The surface we are looking at lies on KdsD, an arabinose 5-phosphate isomerase from Pseudomonadota. It consists of a short helix near the start of the chain, the loop that follows, and neighboring loop and strand residues. A nanobody covers this patch.

The target sequence: MLVANILGVKGTEVMTVRPADTVRNVARRLVQENVGALVVSSGGNTLDGIISERDISRGVAMYGENICSLRVSDLMTQGVVTCAPDDAISDTARVMTERRIRHIPVKDGARIVGIISIGDILKYRLDEVMLETRVLRDIAMVSR

The starting nanobody: EVQLVESGGGLVQAGGSLRLSCVASGITISTNILAWYRQPPGNERDWVATIYKGSIGYADSVKGRFTVSRDNAKNTLYLQMNSLEPEDTATYYCWDVYSQIWGQGTLVTVSS

This is the structural model for those sequences.
Amino acid sequence: MLVANILGVKGTEVMTVRPADTVRNVARRLVQENVGALVVSSGGNTLDGIISERDISRGVAMYGENICSLRVSDLMTQGVVTCAPDDAISDTARVMTERRIRHIPVKDGARIVGIISIGDILKYRLDEVMLETRVLRDIAMVSR
Amino acid sequence: EVQLVESGGGLVQAGGSLRLSCVASGITISTNILAWYRQPPGNERDWVATIYKGSIGYADSVKGRFTVSRDNAKNTLYLQMNSLEPEDTATYYCWDVYSQIWGQGTLVTVSS
Repeated sequence: MLVANILGVKGTEVMTVRPADTVRNVARRLVQENVGALVVSSGGNTLDGIISERDISRGVAMYGENICSLRVSDLMTQGVVTCAPDDAISDTARVMTERRIRHIPVKDGARIVGIISIGDILKYRLDEVMLETRVLRDIAMVSR
Repeated sequence: EVQLVESGGGLVQAGGSLRLSCVASGITISTNILAWYRQPPGNERDWVATIYKGSIGYADSVKGRFTVSRDNAKNTLYLQMNSLEPEDTATYYCWDVYSQIWGQGTLVTVSS
């Protein structure tokens, strides 16, 4: 129900890159870690932005062959919307849909504690619905 | 310095019970996101349960058999494991999301 529940399930390290990292390094990290986005941080708990597969796709369209010489700071999304661990997943999903955001960093005060995707929310909700369906079916079978 | 120290593991027969403890220092368990994980021999760590304030989530494989609780005064997280099965054999870890610190683990062996 809360964003915190997703963070515990993901077994997440907060995966970060620096603004000065190359786009090539980010592309490698996204593939290696099998994630759609990374937090951009210059250090500590600083949230400089987010860089995603969508940002890289836009970068290829805009810069063509030159994309590999660019830095994360050249392509990253700044001014990112964040959520908190005690936010409801449903409210977070609504914000992400309205803002057309696929990934949202999670902050508790100044601390970056994770990043979640629409896919993470969907997976958690699907598992919840499937469990509820099995329980209801089992109750109906017993009641007969 | 953040430290998590698990204890309470051991050998138990199938159908038995154990209670694991995770004593925390350097963090406050009542305000952090804490999880139990387990690593069966030769396998990856699997999520078991997560607690955040009044919210607790369980993996399907343990739901109804395992219960998470905490003692805020002792800054200690517990995992009560009932109706244990041989497939529950693993090293059990507690994990703090905020610090990214794992405990050393405590071994649980369930004999058939």

We number each chain sequentially, without an antibody numbering scheme. Every structure and change in binding here is computed rather than measured, and reflects how a model judges each variant's interface.

At the start, binder Ile33, Trp47, Thr50 and Val97 lie along the target helix, between Ala4 and Val9. The binder's CDR2 loop reaches target Pro85 and Asp86, while CDR3 meets target Glu13, Asp108, Arg111 and Val113.

## Step 1: Positions 52 and 53

Changing Tyr52 to Gln and Lys53 to Pro in the binder produces looser predicted binding than the starting design. Tyr52 rests against target Leu2, Ala4, Pro85 and Asp86, and Lys53 forms a salt bridge with that aspartate. The variant cannot be placed reliably. Losing the ring, losing the charge or stiffening the loop could each be responsible.

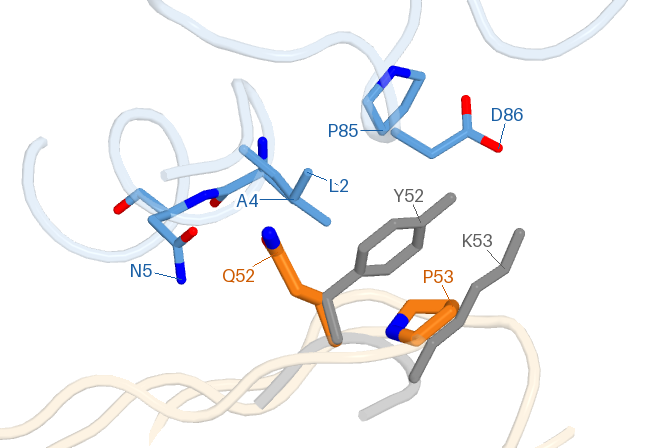
Tyr52 to Gln and Lys53 to Pro, overlaid on the earlier pose, with old side chains gray, new ones orange, and target Leu2, Ala4, Pro85 and Asp86 blue. Here and below, any dashes link polar atoms that lie close in one sampled model; only those that persist from model to model count as bonds in the text.

## Step 2: Positions 50 and 98

We take Thr50 to Phe and Tyr98 to Leu, and the binder is now predicted to bind less readily. Thr50 sits against target Gly8, while Tyr98 hydrogen bonds to target Asp108 and touches Arg111 and Val113. With no trustworthy structure for the variant, we can only suspect crowding at the helix or a missing ring at the strands.

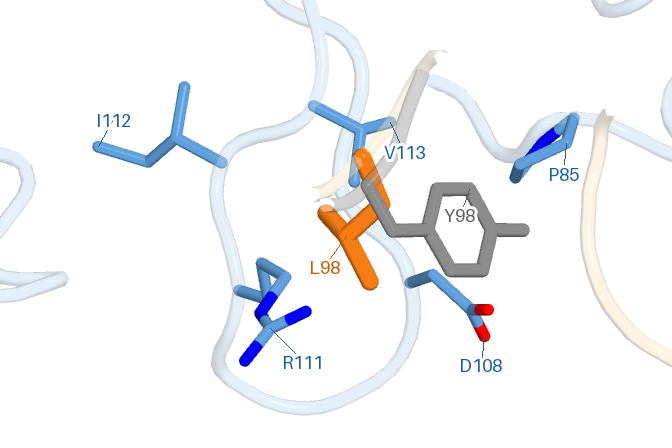
Tyr98 to Leu, overlaid on the earlier pose, beside target Asp108, Arg111 and Val113.

## Step 3: Positions 33 and 52

Ile33 to Leu and Tyr52 to Gln, placed in the starting design, shift predicted binding very unfavorably. Both original residues contact target Ala4 and Pro85, and Ile33 also reaches target Leu7. The model finds no convincing arrangement afterward, perhaps because a shared hydrophobic patch is disturbed from both sides.

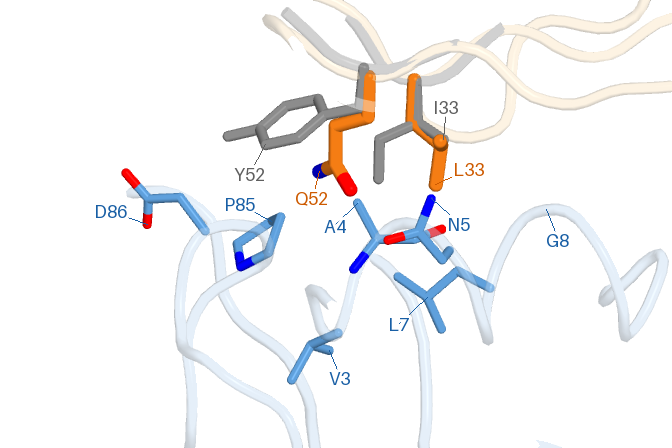
Ile33 to Leu and Tyr52 to Gln on the earlier pose, with target Ala4, Leu7, Pro85 and Asp86.

## Step 4: Position 99

For Ser99 to Glu, we compute weaker binding. The serine only grazes target Arg111. We might imagine glutamate pairing with that arginine, but no dependable complex emerges, and so faint an original contact does not explain the loss.

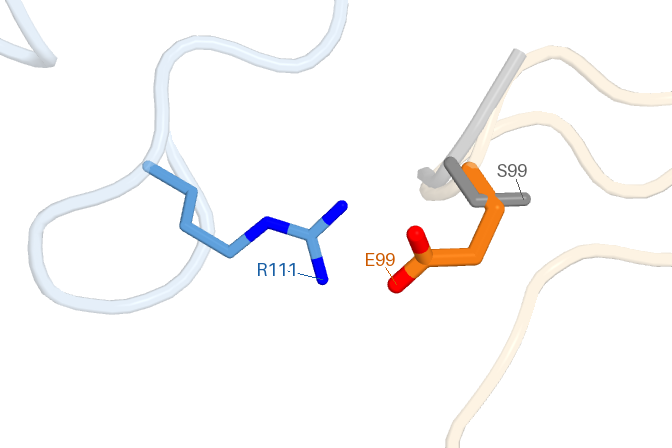
Ser99 to Glu beside target Arg111.

## Step 5: Positions 55 and 99

Ser55 to Gln with Ser99 to Trp gives looser modelled binding than the start, which is still the best design so far. Ser55 hydrogen bonds to target Asn5, and Ser99 lies at the rim near target Arg111. Both replacements are larger and may fit poorly, though the variant's placement is too uncertain to tell.

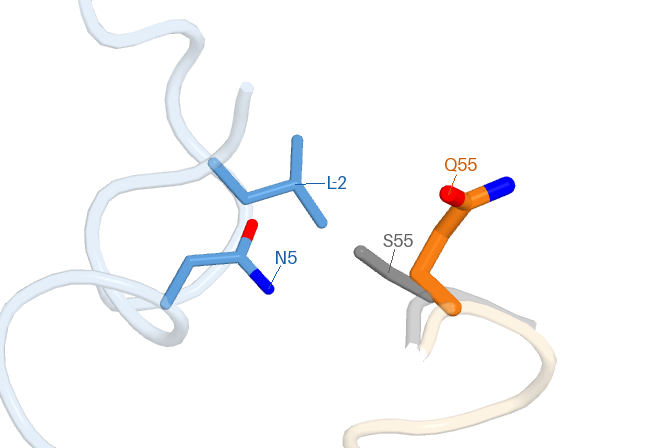
Ser55 to Gln on the earlier pose, near target Leu2 and Asn5.

## Step 6: Position 98

We change Tyr98 to Phe, and the binder is now expected to bind more readily. Removing the hydroxyl gives up the hydrogen bond to target Asp108, and the contacts with target Arg111 go too. The ring keeps target Asp108 and Val113 as neighbors and adds Pro85. This suggests that nonpolar packing is worth more here than the hydrogen bond. We carry Phe98 forward.

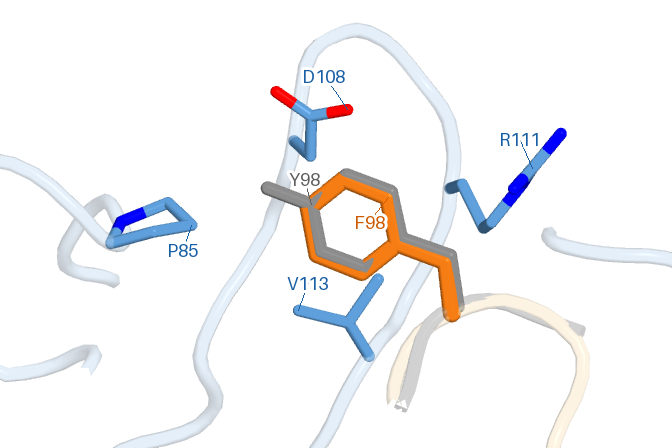
Tyr98 to Phe among target Pro85, Asp108, Arg111 and Val113.

## Step 7: Position 95

Trp95 to Ser, introduced into the best design so far, moves predicted binding sharply for the worse. The tryptophan lies against target Gly8 and Gly11. Glycines leave backbone exposed, which a broad, flat ring can cover and serine cannot. That probably explains why the model no longer settles on a complex.

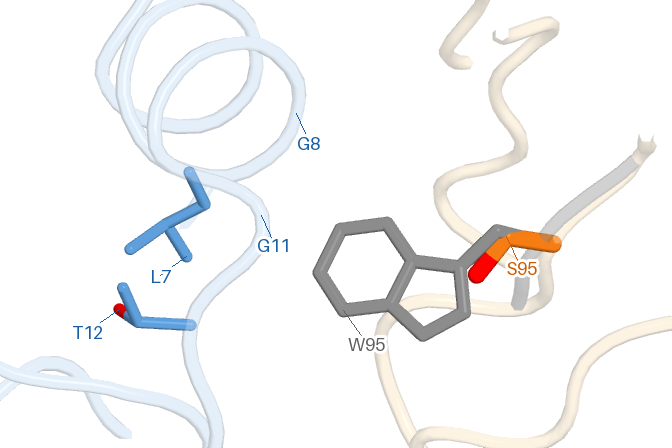
Trp95 to Ser on the earlier pose, facing target Leu7, Gly8, Gly11 and Thr12.

## Step 8: Positions 57 and 100

The calculation for Gly57 to Asn and Gln100 to Asn gives tighter binding. Where glycine hardly reaches target Asn5, Asn57 packs against it and forms a hydrogen bond. Asn100 stays against target Glu13 and hydrogen bonds to it, replacing the glutamine's bond to the backbone of target Val14. Short amides plausibly suit both polar partners, but we cannot divide the credit. We keep both substitutions.

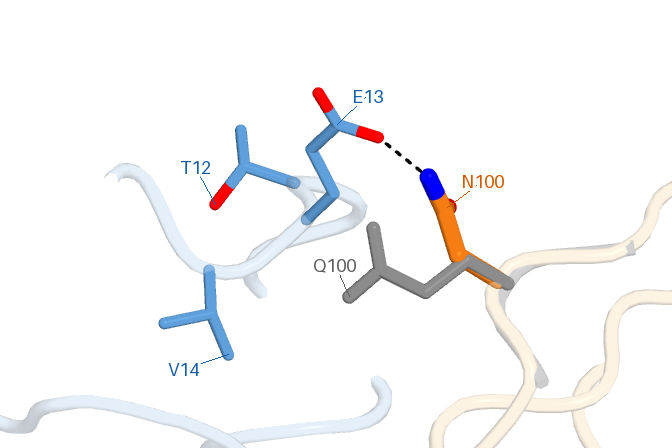
Gln100 to Asn beside target Thr12, Glu13 and Val14.

## Step 9: Positions 57 and 100 again

Asn57 to Ser and Asn100 to Asp, compared with the best design so far, produce much looser predicted binding. The asparagines bond to target Asn5 and Glu13, respectively, and without them the binder has no reliable placement. Serine may fall short of its partner, while aspartate would put a negative charge beside a glutamate.

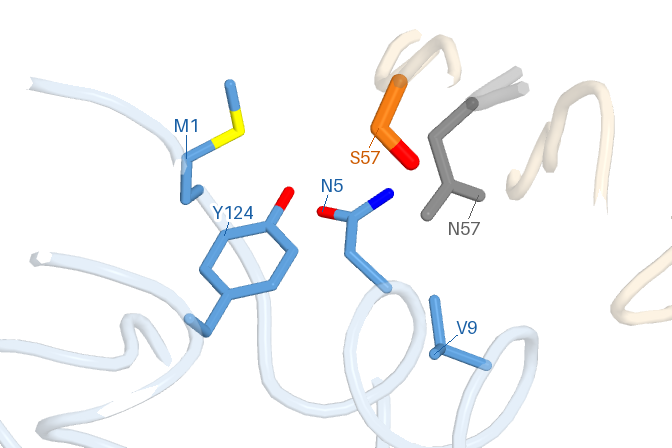
Asn57 to Ser with target Met1, Asn5, Val9 and Tyr124.

## Step 10: Position 50

With Thr50 to Val, the binder is predicted to bind far less readily. Threonine sits against target Gly8, and valine is nearly the same shape, with a methyl replacing the hydroxyl. Yet the modelled complex becomes unreliable. The hydroxyl seems to matter, although the packing contact does not tell us why.

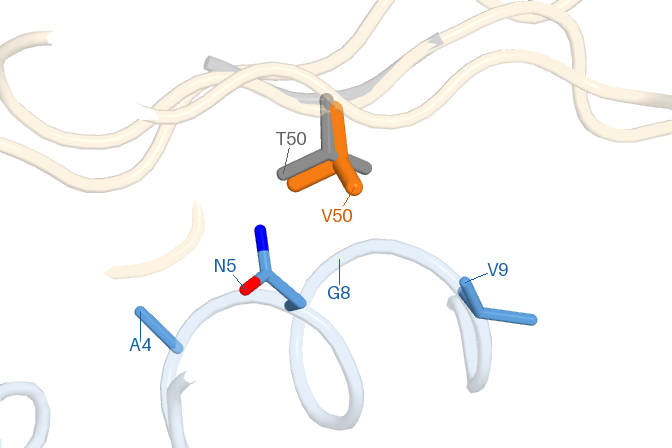
Thr50 to Val on the earlier pose, against target Ala4, Asn5, Gly8 and Val9.

## Step 11: Positions 33 and 98

Ile33 to Pro and Phe98 to Met, placed in the best design so far, shift computed binding very unfavorably. Ile33 covers target Ala4 and Leu7, and Phe98 covers target Pro85, Asp108 and Val113. The variant finds no clear seat. Proline could distort the binder's backbone, and flexible methionine may substitute poorly for a ring.

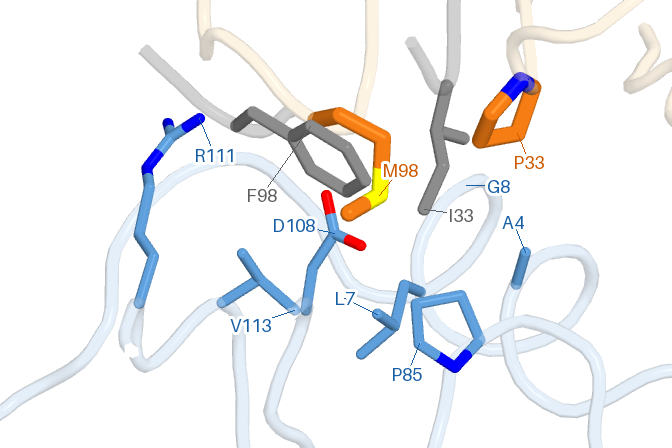
Ile33 to Pro and Phe98 to Met with target Ala4, Leu7, Pro85, Asp108 and Val113.

## Step 12: Positions 55 and 57

For Ser55 to Tyr and Asn57 to Glu, we compute much weaker binding. Both original side chains hydrogen bond to target Asn5. A bulky ring and a new charge may disrupt that compact polar arrangement, but we have no dependable structure in which to check.

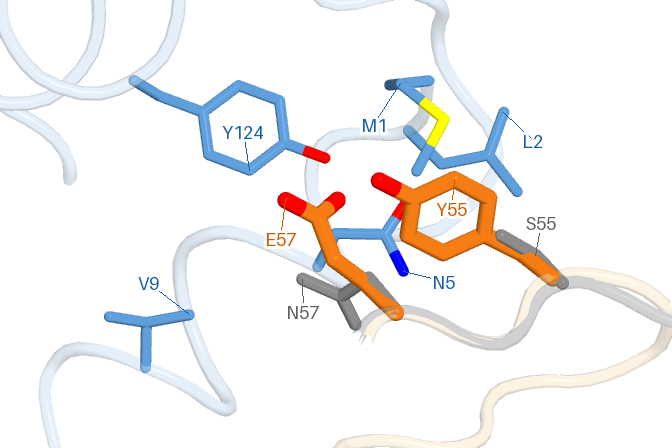
Ser55 to Tyr and Asn57 to Glu on the earlier pose, near target Met1, Leu2, Asn5 and Val9.

## Step 13: Positions 32 and 99

Asn32 to His and Ser99 to Thr produce tighter predicted binding than the best design so far. Binder position 32 makes no consistent target contact either way, and threonine, like serine, just brushes target Arg111. Elsewhere, binder Tyr52 loses touch with target Leu2. These contacts do not explain the gain. Both substitutions go forward.

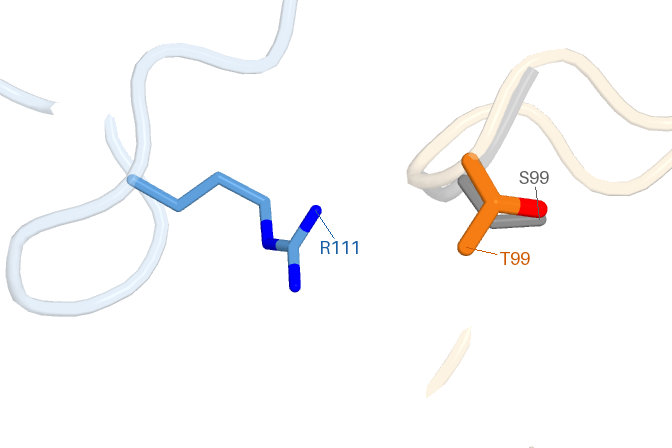
Ser99 to Thr beside target Arg111.

## Step 14: Positions 55 and 97

We take Ser55 to Ile and Val97 to Tyr, and the binder is now expected to bind much less readily. Ser55 touches target Leu2 and bonds to Asn5, while Val97 rests on target Leu7. The new complex is uncertain, but isoleucine cannot make a side-chain hydrogen bond, and tyrosine may be too large for valine's place.

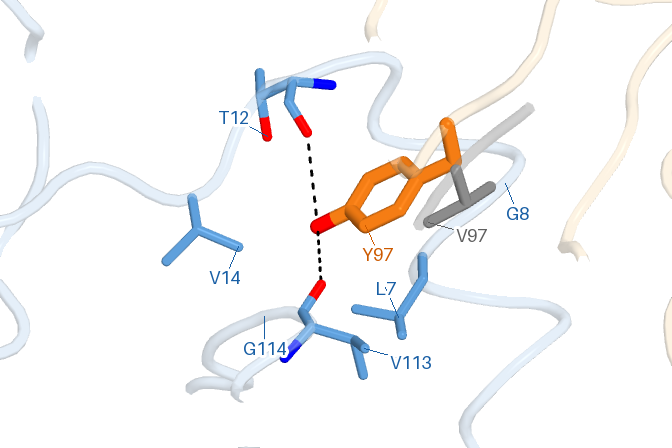
Val97 to Tyr among target Leu7, Thr12, Val14 and Val113.

## Step 15: Positions 33 and 50

Ile33 to Leu and Thr50 to Ile, added to the best design so far, shift predicted binding strongly for the worse. The original residues together cover target Ala4, Leu7, Gly8 and Pro85. Now the binder sits elsewhere, with Leu33 skimming target Val60 and Ile67, and Ile50 against target Gly64. The move suggests that the altered face no longer matches the helix.

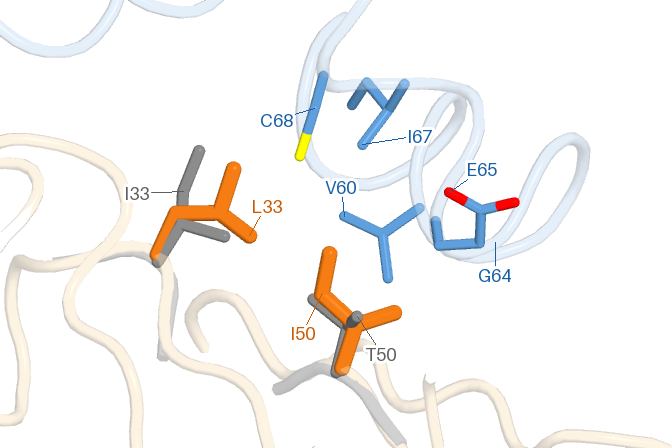
Ile33 to Leu and Thr50 to Ile, with the old binder overlaid on the new pose, near target Val60, Gly64 and Ile67.

## Step 16: Positions 57 and 98

The calculation for Asn57 to His and Phe98 to Asn gives weaker binding. His57 still touches target Asn5 but loses the hydrogen bond. Asn98 bonds to target Asp108 and keeps Val113, but gives up Pro85. Binder Ile33 and Val97 also lose their packing against target Leu7. The new polar contact apparently cannot repay these losses.

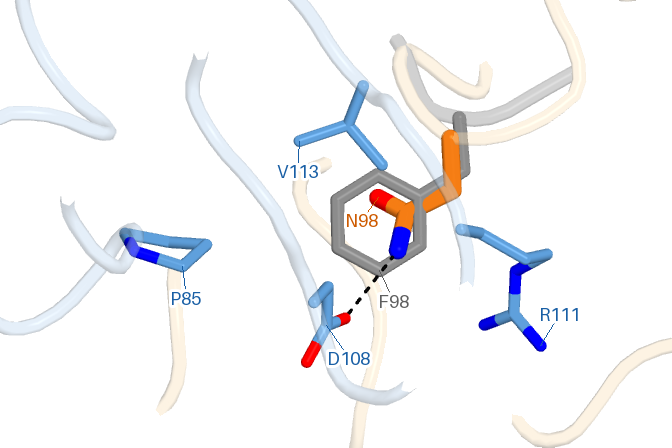
Phe98 to Asn among target Pro85, Asp108, Arg111 and Val113.

## What this target wants

The best design overall comes from step 13 and carries Asn32 to His, Gly57 to Asn, Tyr98 to Phe, Ser99 to Thr and Gln100 to Asn. Its predicted binding is far better than the start's, with moderate confidence in the modelled interface.

Its sequence: EVQLVESGGGLVQAGGSLRLSCVASGITISTHILAWYRQPPGNERDWVATIYKGSINYADSVKGRFTVSRDNAKNTLYLQMNSLEPEDTATYYCWDVFTNIWGQGTLVTVSS

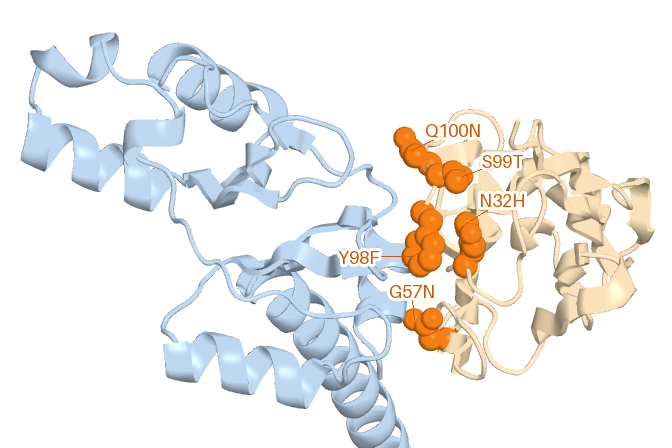
The whole final complex, with the target pale blue, the binder pale orange and side chains that differ from the start as orange spheres.

The predictions favor a close fit along the target helix. That means broad Trp95 over target Gly8, Gly11 and Thr12, and small, hydroxyl-bearing Thr50 against target Gly8, each supported by a single substitution. Binder Ile33, Tyr52 and Val97 supply hydrophobic packing around target Ala4, Leu7 and Pro85, though we only see them changed in pairs. In the binder's framework, Tyr37 bonds to the target backbone and Trp47 covers target Val9, both untested.

Beside target Pro85 and Val113, the predictions prefer a nonpolar ring, binder Phe98. At the polar edges they favor short hydrogen-bonding side chains: Ser55 and Asn57 for target Asn5, and Asn100 for target Glu13. Binder His32 and Thr99 are favored as a pair, for reasons the contacts leave open.

They argue against shrinking binder position 95, making position 50 purely hydrophobic, or putting glutamate at 99. Less directly, the paired substitutions warn against bulk at 55 and 97, acidic residues at 57 and 100, and proline at 33 or 53.